The target was the antitoxin of a bacterial type II toxin-antitoxin system, a member of the HicB family. Its site combined a strand running through a leucine, a valine and a threonine, a cluster of acidic side chains, and a largely hydrophobic helical surface. The binder was a 125-residue nanobody.

Target sequence: MSSTTTNGIAQTHHKTSAKRKPEESLLVSNYNFTVVFTPAEEGGYTVTCPVLPGLVTEGDTLREAREMAREAITGYLEVLMKHGQPLPEKKSRVRTEQIEIKVMAAA

Starting nanobody: EVQLVESGGGLVQPGGSLRLSCAASGFTISSSRISWVRQAPGKGLEWIGRILRNGGTDYNPSLKSLVTISRDNSKNTLYLQMNSLRAEDTATYYCARGLHEFEELGVLYTTAAYWGQGTTVTVSS

Residues were numbered sequentially along each chain, without an antibody numbering scheme. In the starting model, CDR1 and CDR2 faced target E42, E58 and D60, while CDR3 followed the strand at target V56 and T57 and reached the helical surface. Each step made one edit to the template, meaning the best design up to that point. All structures and all changes in binding were computed predictions, and none was checked by measurement.

## Step 1: T111G

T111G in CDR3 was predicted to be about equivalent to the template. Neither threonine nor glycine held a steady contact with the target. The pose shifted, and binder H100 lost its hydrogen bond to target T57 and its packing against E71, without an evident net cost. The template kept T111.

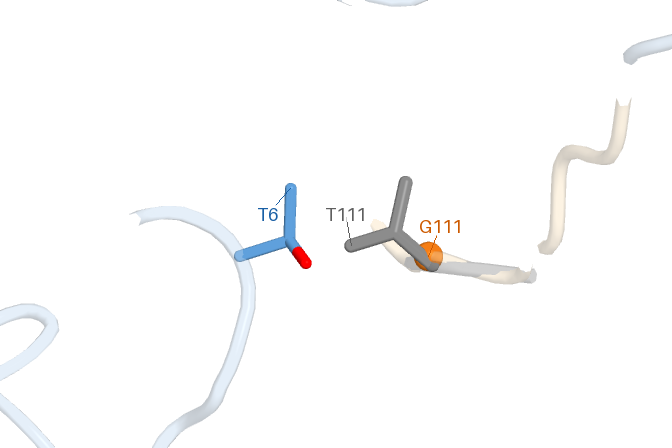
T111G near target T6, with the old binder laid onto the new pose, the old side chain in gray, the new residue in orange and the target in blue. Throughout, dashed lines are the polar contacts of just the one model drawn; the discussion ignores those that don't recur across predictions.

## Step 2: L52V

Given L52V in CDR2, predicted binding dropped. Leucine had rested against target E42, whereas the valine variant could not be placed with confidence. Valine is shorter and branches closer to the backbone, so it may not have reached the aliphatic part of the glutamate. The edit was set aside.

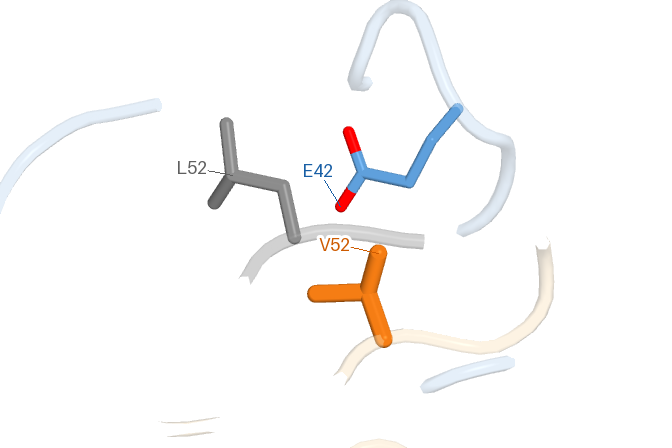
L52V beside target E42.

## Step 3: S32N

The binding outlook for S32N in CDR1 was likely negative. Serine had formed a hydrogen bond with target D60, and no reliable pose emerged with asparagine. An amide can also donate to a carboxylate, but its greater length may have been a poor match for this spacing. S32 was retained.

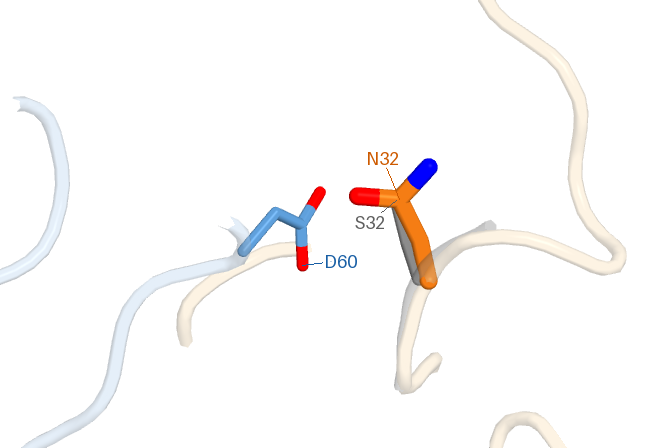
S32N and target D60, with the variant laid onto the earlier design's pose.

## Step 4: L99Y

As far as modelled binding went, L99Y in CDR3 was detrimental. Leucine had hydrogen-bonded to target T57 through its backbone, and the placement of the tyrosine variant was uncertain. Tyrosine offers the same backbone groups, so its large ring may have interfered indirectly by altering how the loop lay. Leucine stayed.

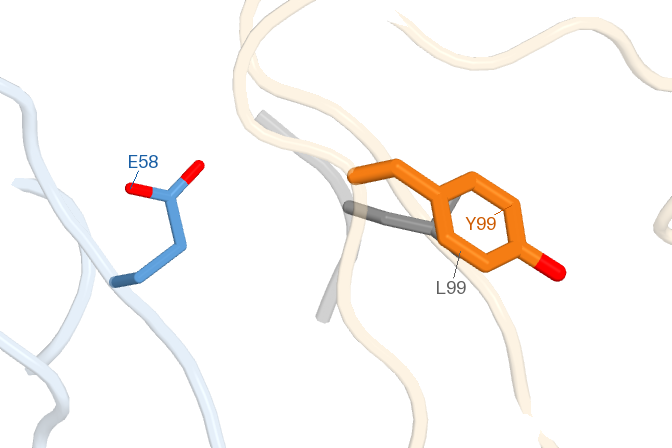
L99Y shown with target E58.

## Step 5: N54Y

Introducing N54Y in CDR2 gave looser predicted binding. Asparagine had packed against target E42, as had binder L52 and R53, but the variant had no well-defined binding position. An aromatic ring may have been hard to accommodate among these closely grouped residues. The edit was not kept.

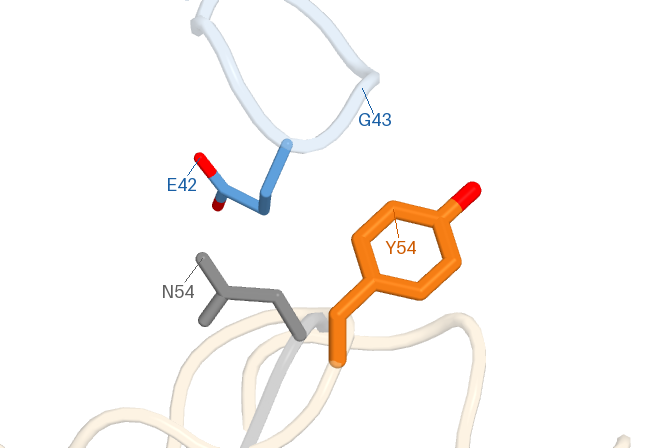
N54Y with target E42 and G43, the variant superimposed on the earlier design's pose.

## Step 6: L99A

Against the template, L99A was predicted to bind more weakly. The backbone hydrogen bond to target T57 could not be assessed, because the complex was no longer modelled reliably. With both a smaller and a larger replacement faring worse, leucine's size and shape seemed to help position the loop, and it was retained.

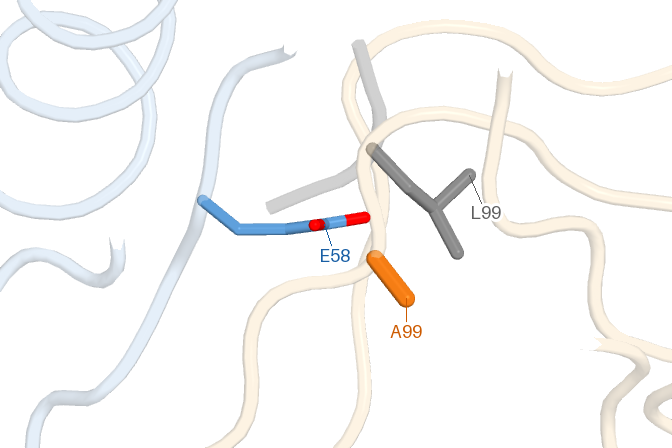
L99A shown with target E58.

## Step 7: R53F

Computed binding fell with R53F in CDR2. Arginine had formed salt bridges with target E42 and D60, hydrogen-bonded to the backbone of G43 and G59, and packed against E42 and G43. The variant yielded no trustworthy pose. Phenylalanine has neither a charge nor side-chain hydrogen-bond donors, which probably accounted for the loss. R53 remained.

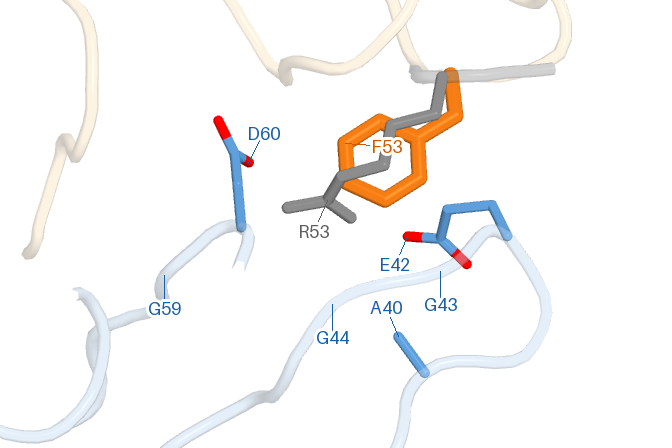
R53F among target A40, E42, G43, G44, G59 and D60.

## Step 8: N54R

For N54R, the predicted effect on binding was negative. Asparagine's contact with target E42 gave way to an uncertain pose, even though a positive charge might seem suited to a neighbouring glutamate. Together with N54Y, this suggested that a compact side chain mattered more here than charge pairing. The template was unchanged.

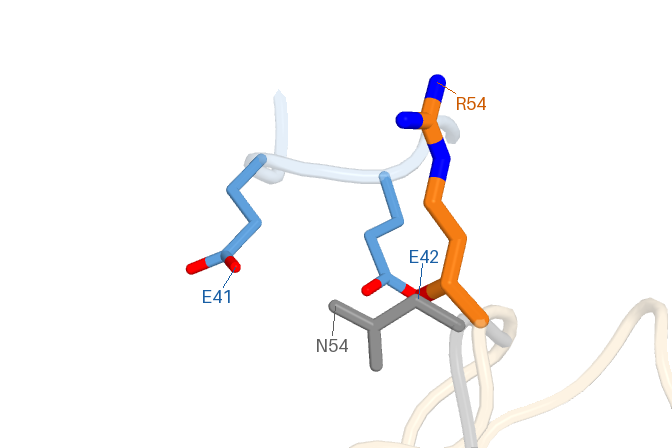
N54R beside target E41 and E42.

## Step 9: F102Y

In terms of predicted binding, F102Y in CDR3 was neutral. Phenylalanine had packed against target L55, G75, Y76 and V79. Tyrosine exchanged V79 for A72, and binder E103 gained a backbone hydrogen bond to target Y76. The added hydroxyl apparently rearranged the contacts without improving the fit, and the edit was not carried forward.

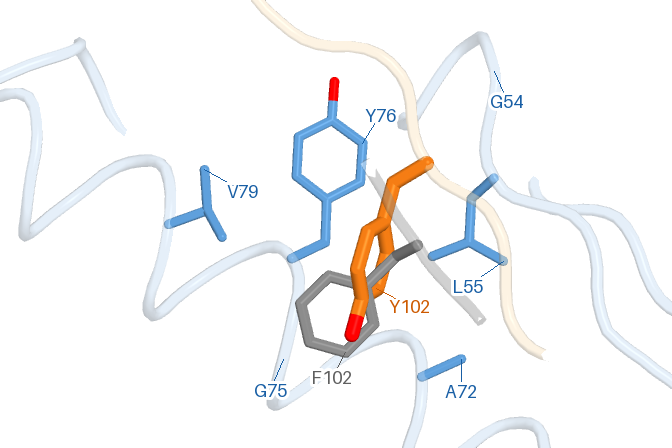
F102Y with target G54, L55, A72, G75, Y76 and V79.

## Step 10: F102I

With F102I introduced, tighter binding was predicted. Isoleucine kept the contacts with target G75 and Y76 but gave up L55 and V79. The pose shifted, and binder E103 formed a backbone-to-backbone hydrogen bond with target G54, adding to the pairing between binder E101 and target V56. A side chain smaller than either aromatic ring may have let the two backbones align more fully. This variant became the template.

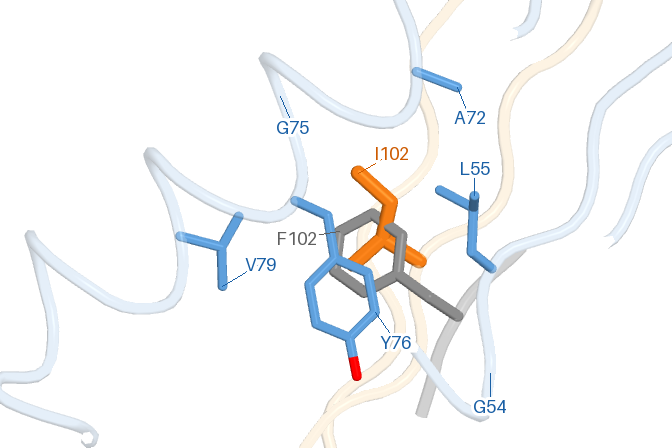
F102I with target G54, L55, A72, G75, Y76 and V79.

## Step 11: H100W

H100W in CDR3 was computed to bind far more weakly than the new template. There, histidine hydrogen-bonded to target T57 and E71 and packed against both, as well as M68 and A72, bridging strand and helix. The tryptophan variant could not be positioned reliably. Its ring is bulkier and has only one nitrogen, so it probably matched neither the space nor the polar partners. H100 was kept.

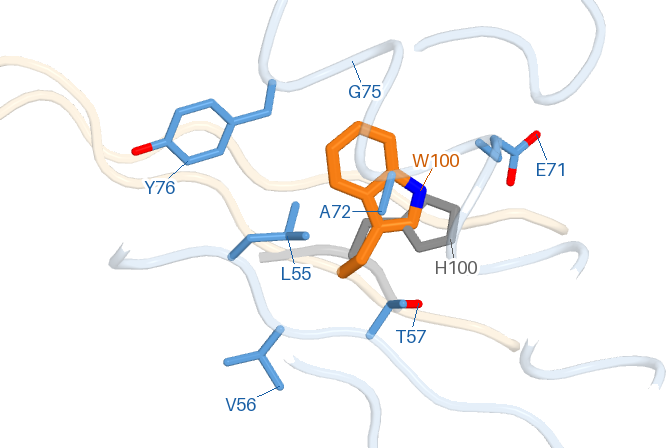
H100W laid onto the earlier design's pose, with target L55, V56, T57, E71, A72, G75 and Y76.

## Step 12: R53S

Given R53S, predicted binding dropped sharply. Arginine had still linked target E42 and D60 and bonded to the backbone of G43 and G59, and no convincing complex formed with serine. Serine is polar but short and uncharged. Read alongside R53F, the result implied that neither polarity nor bulk alone could replace arginine's reach and charge. The edit was discarded.

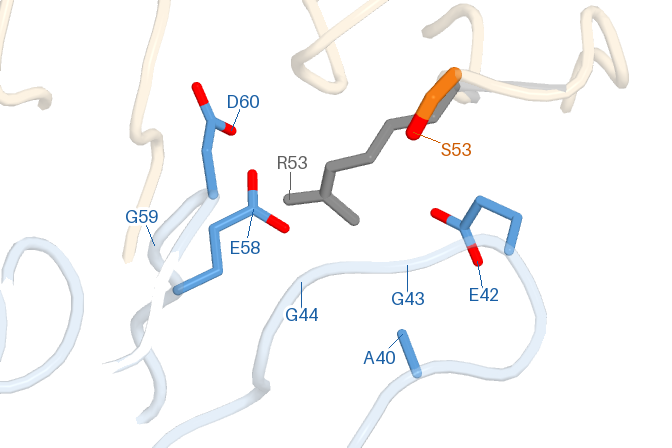
R53S laid onto the earlier design's pose, with target A40, E42, G43, G44, E58, G59 and D60.

## Step 13: E104W

The computed binding outlook for E104W in CDR3 was neutral. In the template, glutamate packed only against target L80, whereas tryptophan spread across Y76, V79, L80, H83 and Q85. As the pose shifted, binder framework residue L45 met target A10, and binder L105 lost its contact with target Q85. The rearrangement may have offset the broader coverage. E104 stayed in the template.

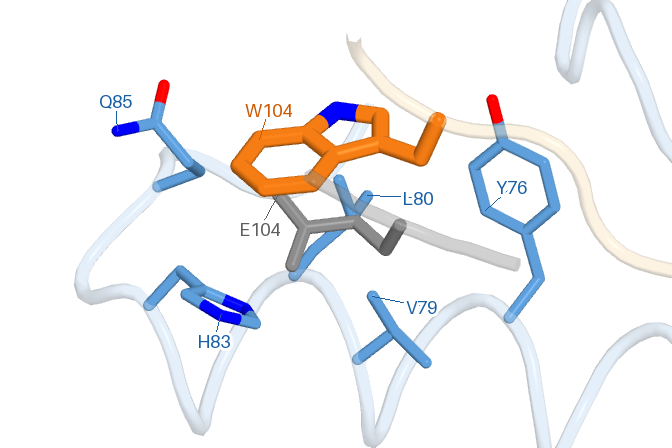
E104W against target Y76, V79, L80, H83 and Q85.

## Step 14: S31N

As far as predicted binding went, S31N in CDR1 was detrimental. Serine and asparagine each only grazed target D60, so the contacts did not explain the difference. Serine was retained.

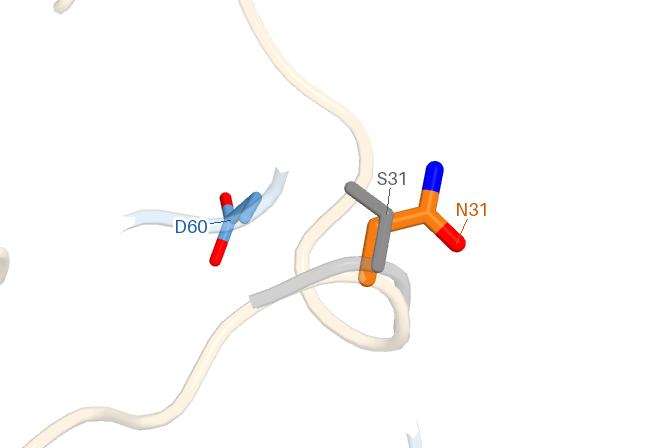
S31N near target D60.

## Step 15: E104L

Introducing E104L led to tighter modelled binding. Leucine kept glutamate's contact with target L80 and added Y76 and V79. The pose shifted, and binder L105 gained target H83 while holding on to Q85. A nonpolar side chain suits this helical surface, but tryptophan had brought no gain, so size probably mattered too: leucine seemed to cover the patch while leaving room for its neighbour. E104L joined F102I in the template.

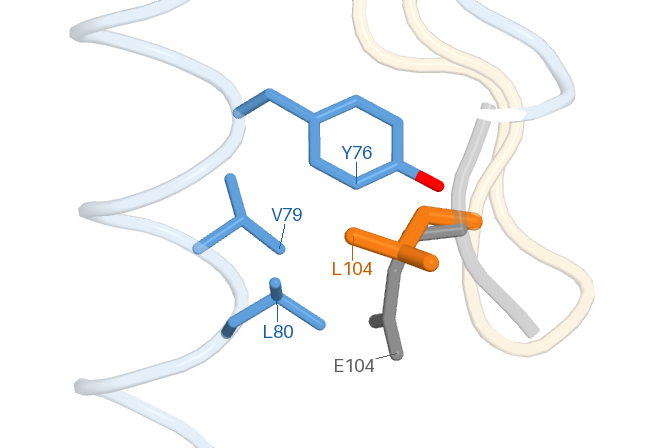
E104L with target Y76, V79 and L80, the old binder laid onto the new pose.

## Step 16: T110I

Compared with that template, T110I in CDR3 was predicted to bind more strongly. Threonine had no persistent target contact, and isoleucine only brushed N7, A10 and T12 in the target's N-terminal loop. Extra nonpolar surface may have helped, although such light contacts did not establish a cause. The edit was carried forward.

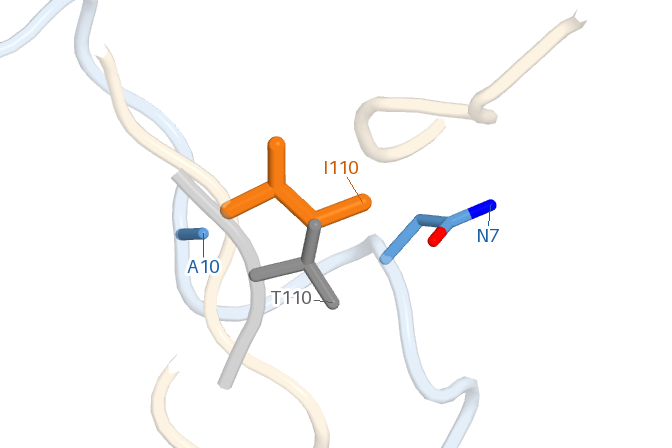
T110I near target N7 and A10.

## Step 17: L99G

Expected binding fell steeply with L99G. The template had kept the backbone hydrogen bond from this position to target T57, but the glycine variant had no dependable pose. Removing the side chain probably left the loop too flexible. This agreed with the tyrosine and alanine results in suggesting that leucine supported the shape of CDR3, and it stayed.

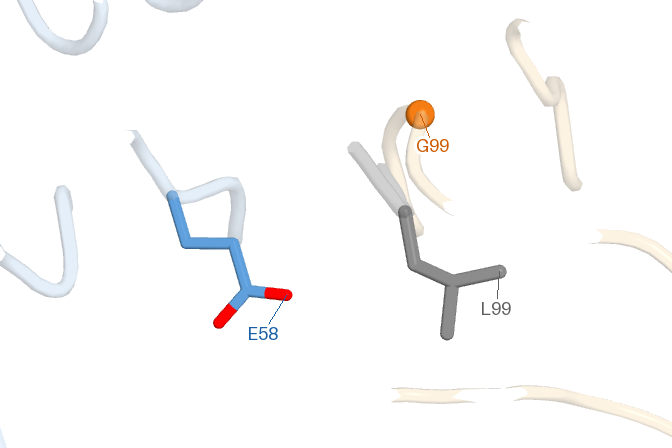
L99G shown with target E58.

## Step 18: Y109R

For Y109R in CDR3, the predicted binding outlook was neutral. The pose shifted, but arginine lay against target A10 and V79, as tyrosine had. Its aliphatic stem may have stood in for the ring, with no evident benefit from the charge. The template kept Y109.

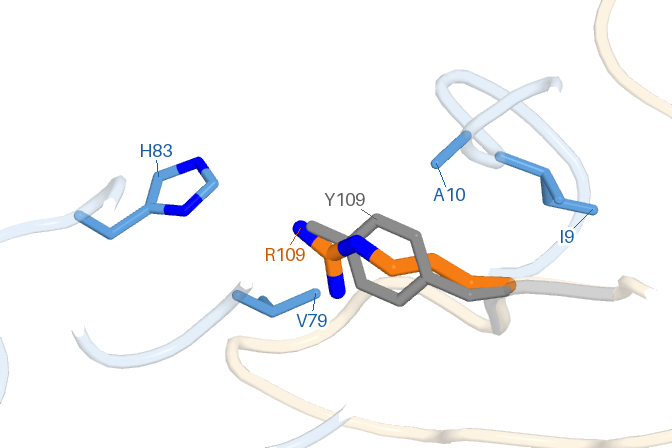
Y109R with target I9, A10, V79 and H83.

## The best design and the target's preferences

The best design carried F102I, E104L and T110I. It was predicted to bind far better than the start, and its interface was modelled with moderate confidence.

Final nanobody: EVQLVESGGGLVQPGGSLRLSCAASGFTISSSRISWVRQAPGKGLEWIGRILRNGGTDYNPSLKSLVTISRDNSKNTLYLQMNSLRAEDTATYYCARGLHEIELLGVLYITAAYWGQGTTVTVSS

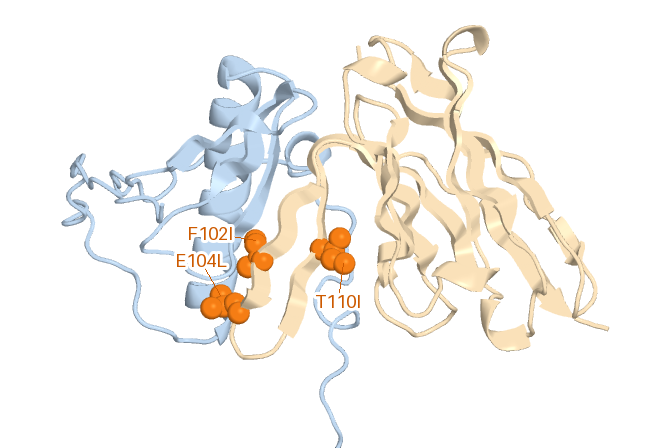
The final complex, with the target in pale blue, the binder in pale orange and the side chains that differ from the start as orange spheres.

At the acidic cluster, the predictions favored arginine at binder position 53, bridging target E42 and D60, supported by L52 and the compact polar residues S31, S32 and N54. Binder R33 and R97 added salt bridges, to target E42 and E58 and to target D60 and E64 respectively, but neither was varied.

Along the target strand, they favored a CDR3 that made backbone hydrogen bonds, with leucine at 99, histidine at 100 between target T57 and E71, and isoleucine rather than an aromatic ring at 102. Medium-sized aliphatic side chains were also preferred further along the binder loop: leucine at 104 against target Y76, V79 and L80, and isoleucine at 110 near the target's N-terminal loop.

The predictions disfavored replacing binder R53 or L99, shortening L52, and enlarging positions 31, 32, 54 or 100. Broader contact alone, as with tryptophan at 104, brought no predicted gain, and neither did added positive charge at 54 or 109.